Changes to a nanobody modelled against a DnaA N-terminal domain-containing protein

The target, a DnaA N-terminal domain-containing protein from unclassified Bosea: MAVVPWYDEDDFADLLAIGGHDTDPRQSYQIWYRSAMQSVDDLLRAGNAVAFVTIKPQAYVTWLAGRENTPEMRRRYAEHLATEPREKADAAEANRLG

The starting nanobody, numbered sequentially along its chain: QVQLQESGGGLVQAGGSLRLSCAASERTVSKYDFGWFRQAPGREREFLAQILVKIDDTYYAESVKDRTTISRDNAKNTVYLEMNNLNADDTGIYFCAAHKFDIFALVPEFKYWGQGTQVTVSS

Here is the predicted structure of the unmutated complex.
């Protein structure tokens, strides 16, 4: 299972505005979006299942709790979000079979 | 270890065209996104164009988009930049650059750069 972060277009400027190492305000949502779609296609062609997690800037900033906005922190947050829904789904499946 | 080398620079008359080549190490063009940049004397490096590795999607800086084309030839492992209707402001060193997209990054981080090729536009 590959966890893929996703951003709504309206949220992208807010994500860049958090600041950090890789947050150039001139970055286009369109370039990110097309690059992300290419990456997802690569994952699917390699036989991976993909879990999309939508990152909301406000919730992410709260979770960061003052830590730096970096690619690694976005990875950790995405994995955090993906773990909660999967764990609930797995528990529901086990209860139904049980 | 991506190795890039630009060629095709030189002296060009105003109103003319440039056609630059970026020779890449074997199999690099099919694995990486590529960009072209330039740096005029006394100015910061400026983004010109980007081509995505798999879908041939292209993006251009607004100031040059109407007269610029980025393309690639996977068989020759080469990326090209063509720019028409040159003027004196186009004088500078032109760089080819490559990066591999990281899904958790927001902005491309071009880690691999060529040496650059000088383009001089004369009147």
């Amino acid at each position: 299972m590959a966890v893929v972060p996703w951003y709504d277009e309206d949220d992208f400027a807010d994500l860049l505005a958090i600041g950090g190492h890789d947050t150039d305000p001139r970055q286009s949502y369109q370039i990110w979006y097309r690059s992300a779609m290419q990456s997802v296609d690569d994952l699917l062609r390699a036989g991976n299942a993909v879990a999309f997690v939508t990152i909301k800037p406000q919730a992410y900033v709260t979770w960061l709790a003052g830590r730096e906005n970096t690619p690694e922190m976005r990875r950790r947050y995405a994995e955090h979000l993906a773990t909660e829904p999967r764990e609930k789904a797995d528990a529901a499946e086990a209860n139904r079979l049980g | 270890q991506v190795q890039l080398q630009e060629s095709g620079g030189g002296l060009v008359q105003a109103g003319g065209s440039l056609r630059l080549s970026c020779a890449a190490s074997e199999r690099t063009v099919s694995k990486y996104d590529f960009g072209w940049f330039r740096q005029a004397p006394g100015r910061e490096r400026e983004f010109l164009a980007q081509i995505l590795v798999k879908i041939d999607d292209t993006y251009y800086a607004e100031s040059v988009k109407d007269r610029t084309t980025i393309s690639r030839d996977n068989a020759k492992n080469t990326v090209y930049l063509e720019m028409n209707n040159l003027n004196a402001d186009d004088t500078g060193i032109y760089f080819c650059a490559a990066h591999k997209f990281d899904i958790f990054a927001l902005v491309p981080e071009f880690k691999y750069w060529g040496q650059g090729t000088q383009v001089t536009v004369s009147s």

Every structure here, and every gain, loss or lack of effect, is a computational estimate rather than a measurement.

1. The binder changes K54E in CDR2 and F104S and L106S in CDR3 give a poorer predicted binder than the starting design, which remains the reference. There, K54 forms a salt bridge with target D42, F104 lies against target P5, P71, R74 and R75, and L106 meets target Y7, F12, L15 and L16. The mutant has no reliable pose. Charge repulsion and lost hydrophobic surface are both plausible causes.

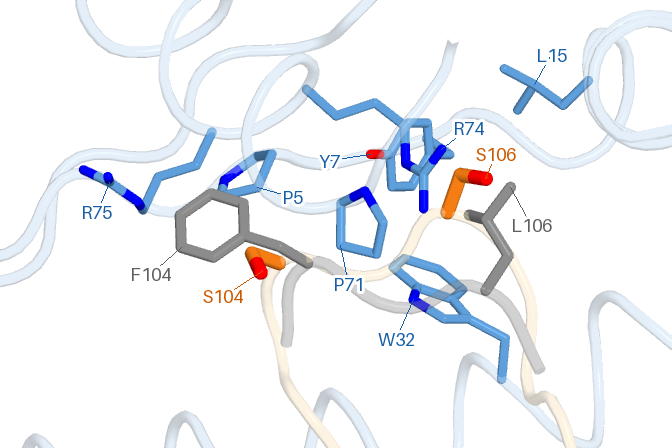
L106S and F104S near target P5, Y7, L15 and R74, with old side chains gray, new ones orange and target residues blue. These views use one predicted model apiece and draw its polar contacts as dashes; the description keeps to bonds found in a majority of the models.

2. Combining F101D, F104D and E109K, all in CDR3, is computed to be strongly unfavorable. In the reference, F101 covers target W32, S35, A36 and S39, while E109 only grazes target H21. The mutant cannot be placed with confidence, perhaps because carboxylates are costly to bury where the phenyl rings of F101 and F104 sat.

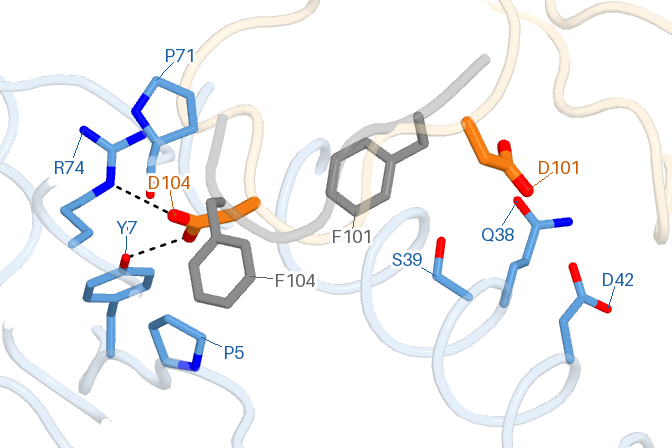
F104D and F101D with target P5, S39, P71 and R74.

3. With A105S and L106N in CDR3, the mutant is a better predicted binder and becomes the reference. Binder position 105 stays peripheral. N106 keeps target Y7, L15 and R74 but loses F12, L16 and the backbone hydrogen bonds to D22 and Q27. Elsewhere, binder Q50 gains a hydrogen bond to target S35, and binder F47 and L52 reach target Q27 and Q38. The benefit may lie in this resettling, since the local contacts do not explain it.

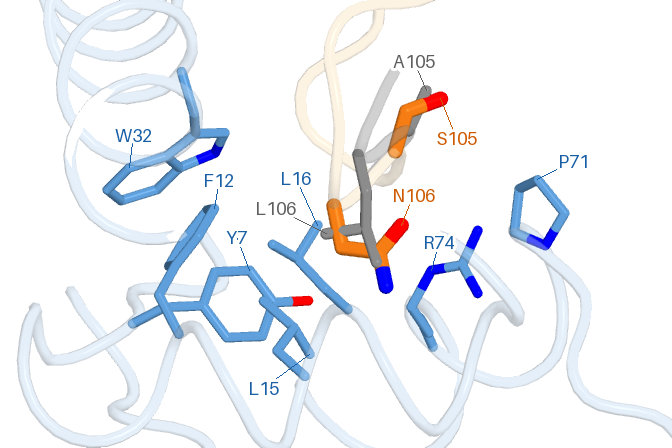
L106N and A105S among target Y7, L15, W32 and R74.

4. E109Y in CDR3 makes a much poorer predicted binder. The glutamate only brushes target H21, yet the tyrosine mutant has no dependable pose. Lost charge or added bulk may matter, but so faint a contact leaves the result unexplained.

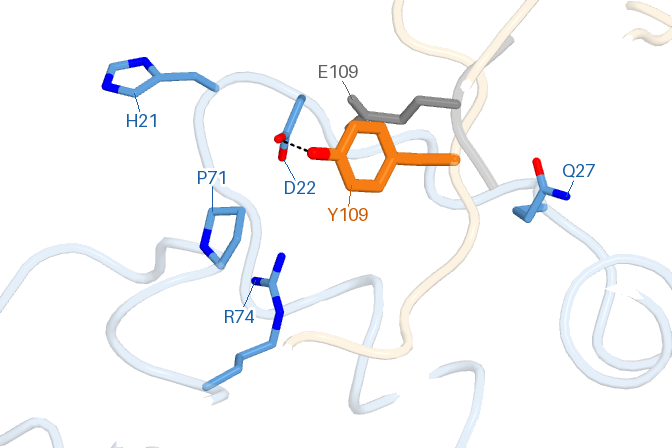
E109Y beside target H21, P71 and R74.

5. D57E in CDR2 is computed to be strongly favorable and is carried forward. In the reference, the aspartate hardly reaches target R34, whereas the glutamate lies along it and forms a salt bridge. The extra methylene probably supplies the reach to recover a pairing present in the starting design. Binder I103 also gains packing and a backbone hydrogen bond with target W32, while binder D33 loses its hydrogen bond to target Q38.

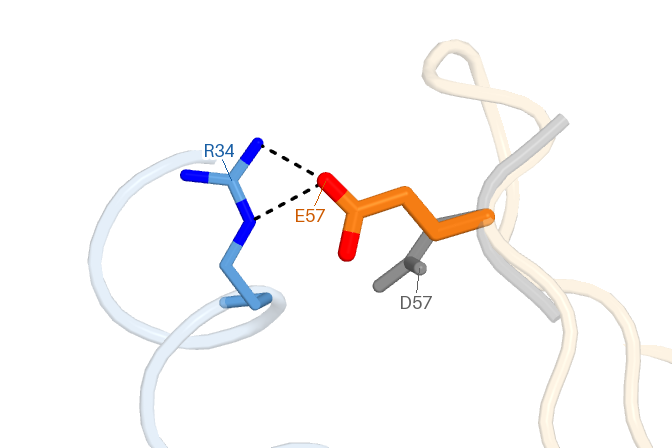
D57E and target R34, with the old binder laid onto the new pose.

6. The CDR3 change V107I yields a much poorer predicted binder. Valine rests on target H21. Isoleucine instead meets target L15, I18 and R74, and binder I103 loses its packing against target W32. One added carbon apparently repositions the loop, at a cost that the new hydrophobic contacts do not repay.

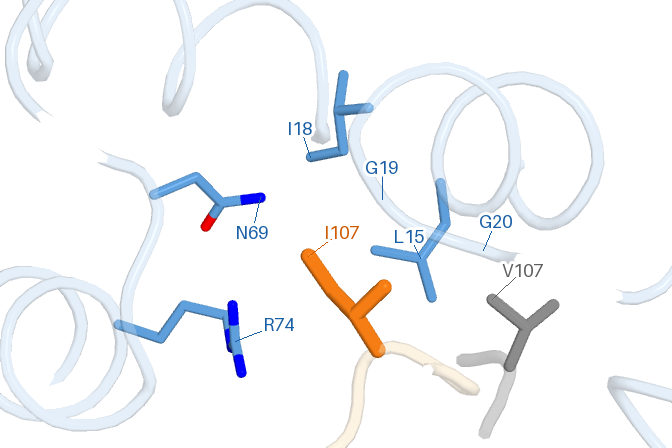
V107I near target L15, I18 and R74, with the old binder laid onto the new pose.

7. I103P, also in CDR3, is computed to be highly unfavorable. Isoleucine fits against target P5, W32 and A36, and its backbone forms a hydrogen bond with W32. Proline restricts the backbone and lacks an amide hydrogen, so it may distort this segment. No convincing pose emerges.

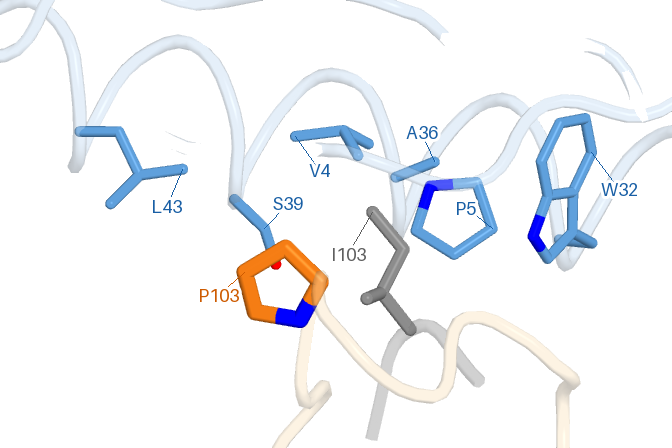
I103P with target P5, W32 and A36.

8. Pairing D33Y in CDR1 with I103V in CDR3 gives a far poorer predicted binder, without a reliable pose. D33 has only marginal contact with target S35, and tyrosine could crowd that space. Valine may fill the site by target P5 and A36 less well than isoleucine. The two effects cannot be separated.

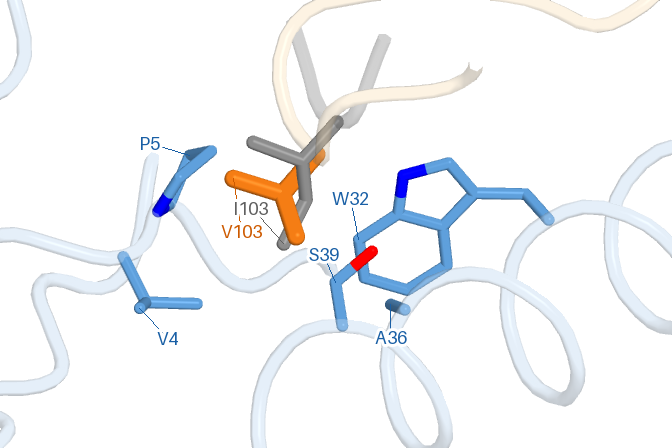
I103V near target V4, P5, W32 and A36.

9. On its own, D33S in CDR1 is computed to be strongly unfavorable, and the pose is again uncertain. The aspartate's slight contact with target S35 does not account for this. Serine is small, so crowding cannot explain both replacements at this position. The carboxylate may instead support the binder's own loops.

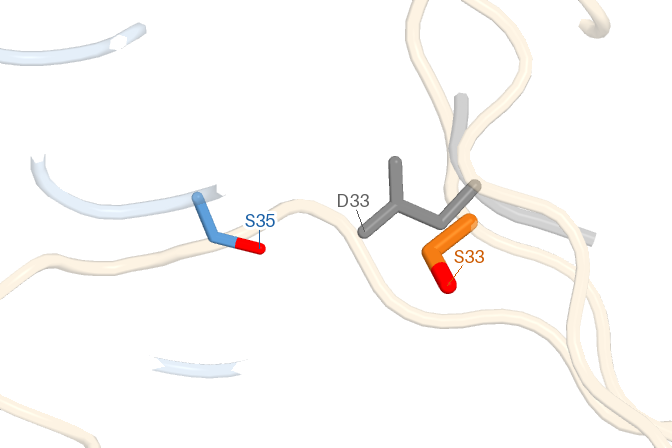
D33S beside target S35.

10. L52I in CDR2, with N106L and K111D in CDR3, produces a better predicted binder, and all three enter the reference. I52 settles against target I31, which leucine only skimmed. The restored L106 gives up asparagine's hydrogen bond to target R74 but adds target Y7, L15 and L16 to its contacts, a patch well suited to a nonpolar side chain. Binder position 111 has no lasting target contact before or after. Binder K54 gains target S35 and S39, while binder F101 moves from target W32, S35 and A36 to S39. Better hydrophobic packing is a plausible cause, though no change is isolated.

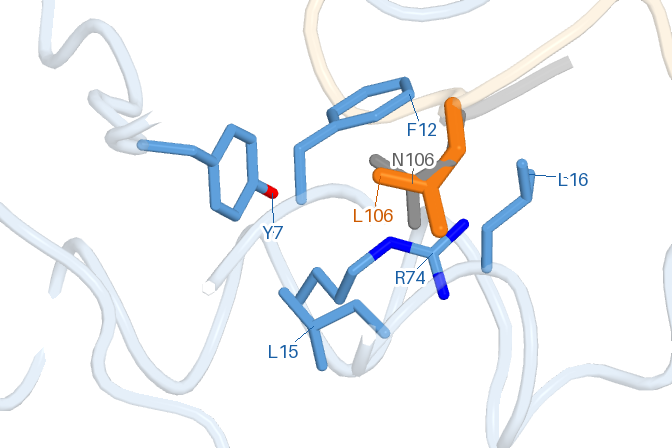
N106L among target Y7, F12, L15, L16 and R74.

11. The combination of Y59F in CDR2 with I103T and V107E in CDR3 is computed to be very unfavorable. F59 still meets target Q27 and I31. T103 keeps target V4, P5 and A36 and adds a backbone hydrogen bond to W32, while E107 forms hydrogen bonds with target H21 and T23. The contacts alone do not explain the loss, but stripping water from the new polar groups may cost more than their bonds return.

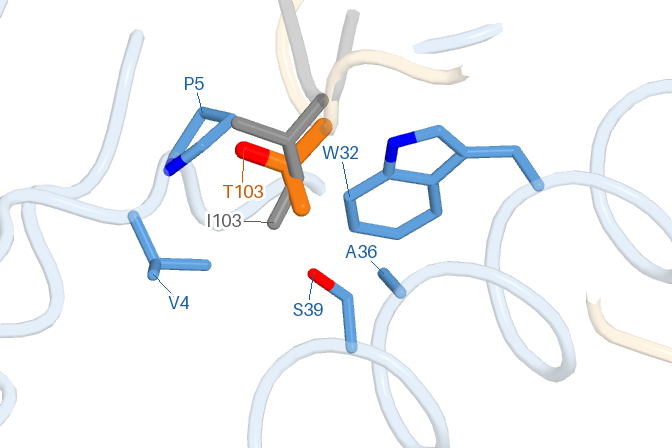
I103T with target V4, P5, W32 and A36.

12. A mutant carrying I55D and Y59S in CDR2 and V107G in CDR3 is a far poorer predicted binder. D55 loses isoleucine's packing against target R34, despite their opposite charges. S59 keeps only a trace of tyrosine's contact with target I31, and G107 no longer rests on target H21. The pose shifts, consistent with nonpolar support being removed at several points together.

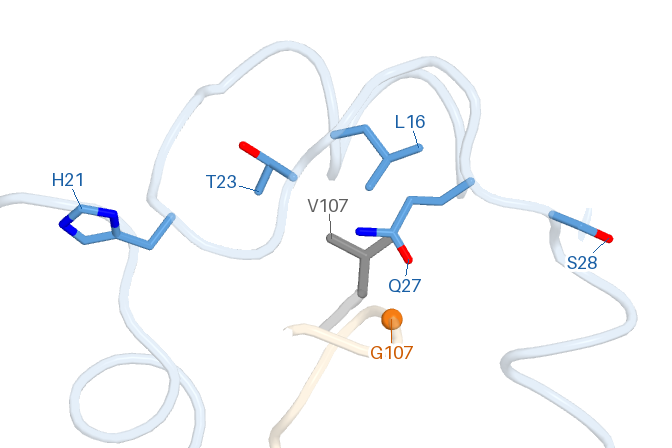
V107G near target H21, T23 and Q27.

13. Y59W in CDR2 together with E109Y in CDR3 is computed to be strongly unfavorable. W59 keeps target I31 but loses Q27. In the present reference, E109 lies against target H21 and P71 and forms a salt bridge with R74, whereas tyrosine retains only P71. Binder V107 also leaves target H21. The lost charge pair probably contributes, although E109Y was already unfavorable in mutant 4, whose reference lacked it.

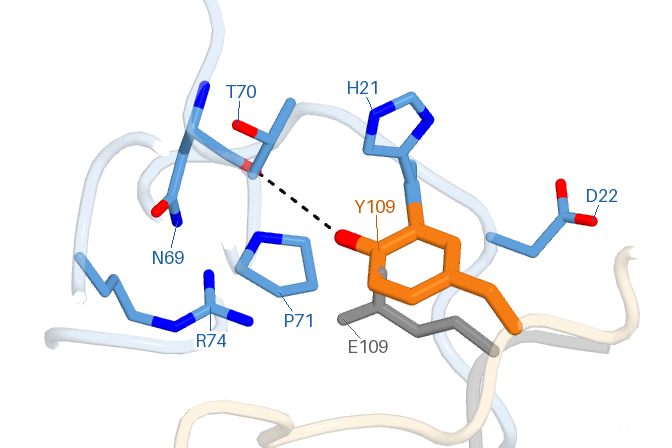
E109Y with target H21, P71 and R74.

14. With I55V in CDR2 and F104W and E109P in CDR3, the design is a much poorer predicted binder. W104 keeps phenylalanine's contacts and extends to target V3 and V4. However, the shorter V55 scarcely reaches target R34, and P109 forfeits the salt bridge with target R74. These losses may outweigh the larger ring's contacts, or the ring itself may fit badly.

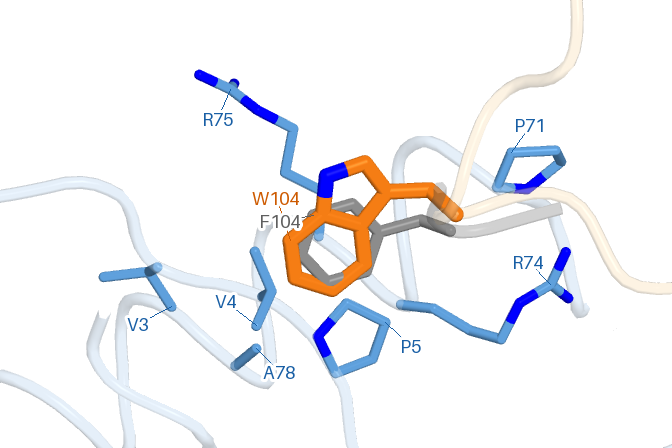
F104W against target V3, V4, P5, R74 and R75.

15. F104Y alone, in CDR3, is computed to be highly unfavorable. Tyrosine keeps the backbone hydrogen bond to target R74 but loses packing against R74 and A78. Binder I52 leaves target I31, and binder K54 comes near the like charge of target R45. The site seems to have little room for a hydroxyl, and accommodating it may disturb distant contacts.

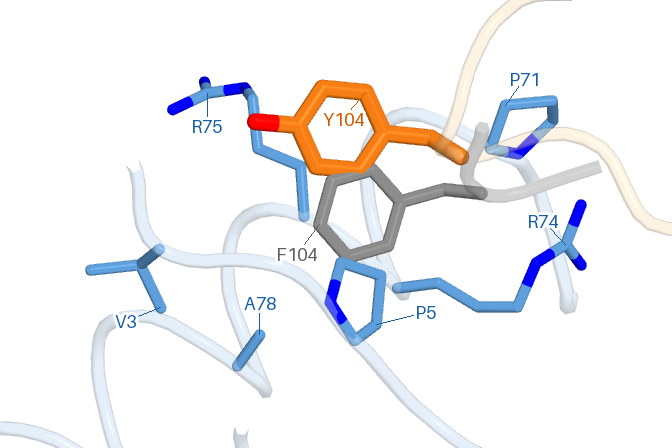
F104Y among target P5, P71, R74, R75 and A78.

16. The CDR3 pair F104L and S105A gives a poorer predicted binder. L104 retains target P5, R74 and R75 and adds a backbone hydrogen bond to Y7, but no longer reaches P71 or A78. A105, like serine, makes only glancing contact with target W32 and R74. Leucine probably covers this site less fully than a flat ring.

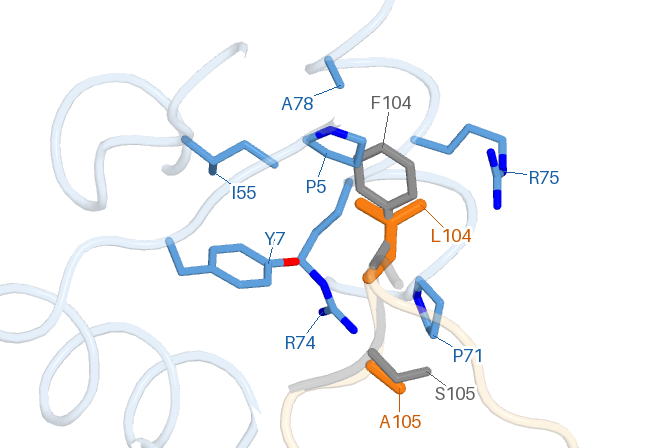
F104L and S105A near target P5, Y7, P71 and R74.

17. By itself, the CDR3 change F104L is computed to be strongly unfavorable, with no trustworthy pose. This supports a need for the ring that spans target P5, P71, R74, R75 and A78. The milder loss in mutant 16 suggests that binder A105 partly compensates, though its slight contacts do not show how.

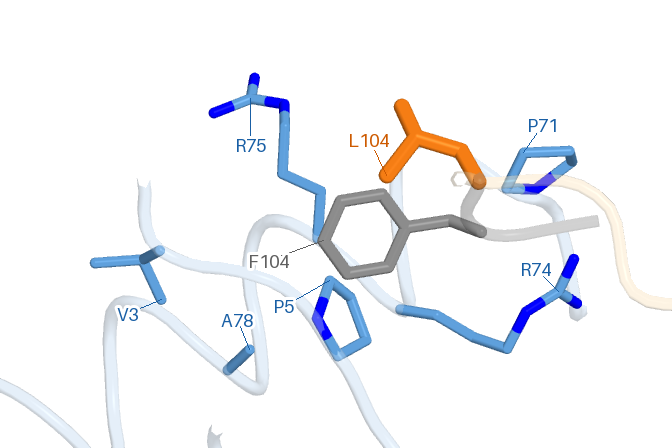
F104L with target P5, P71, R74, R75 and A78.

18. Y59F in CDR2 combined with F104L and L106F in CDR3 makes a far poorer predicted binder. F59 loses target Q27, L104 loses target P71, R74 and A78, and F106 loses target L16. Since F104L is damaging alone, the other changes cannot be judged, except that together they do not rescue it.

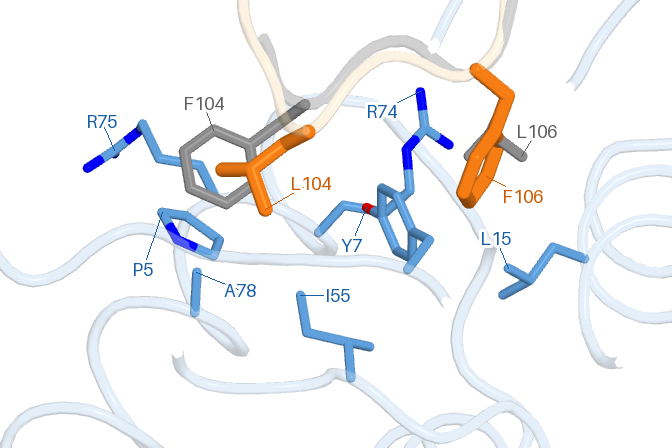
L106F and F104L near target P5, Y7, L15 and R75.

The best design overall is mutant 10, a far better predicted binder than the start, with a confidently modelled interface. It carries L52I, D57E, A105S and K111D, with leucine restored at position 106.

Its sequence: QVQLQESGGGLVQAGGSLRLSCAASERTVSKYDFGWFRQAPGREREFLAQIIVKIDETYYAESVKDRTTISRDNAKNTVYLEMNNLNADDTGIYFCAAHKFDIFSLVPEFDYWGQGTQVTVSS

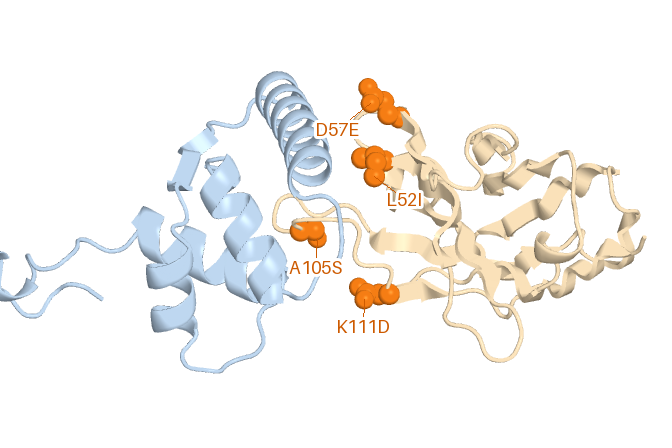
The whole final complex, with the target pale blue, the binder pale orange and the side chains that differ from the start as orange spheres.

The predictions favor a closely fitted, largely nonpolar CDR3. Binder position 104 prefers phenylalanine against target P5, P71, R74, R75 and A78, with isoleucine at 103 beside target V4, P5 and A36, and valine at 107 on target H21. Leucine at 106 covers target Y7, F12, L15 and L16, although asparagine also appears in an improved mutant. In CDR2, binder I52 and Y59 meet target I31, and binder I55 rests on target R34.

Around this packing, the predictions favor long charged side chains: binder E57 for target R34, binder K54 for target D42 and binder E109 for target R74. Of these, only E57 is shown to help as a single change. The computed results argue against replacing binder D33, putting proline at 103, enlarging 107, putting tyrosine at 109, or exchanging F104 even for a close relative. On this target, additional contacts or hydrogen bonds do not by themselves make a better predicted binder.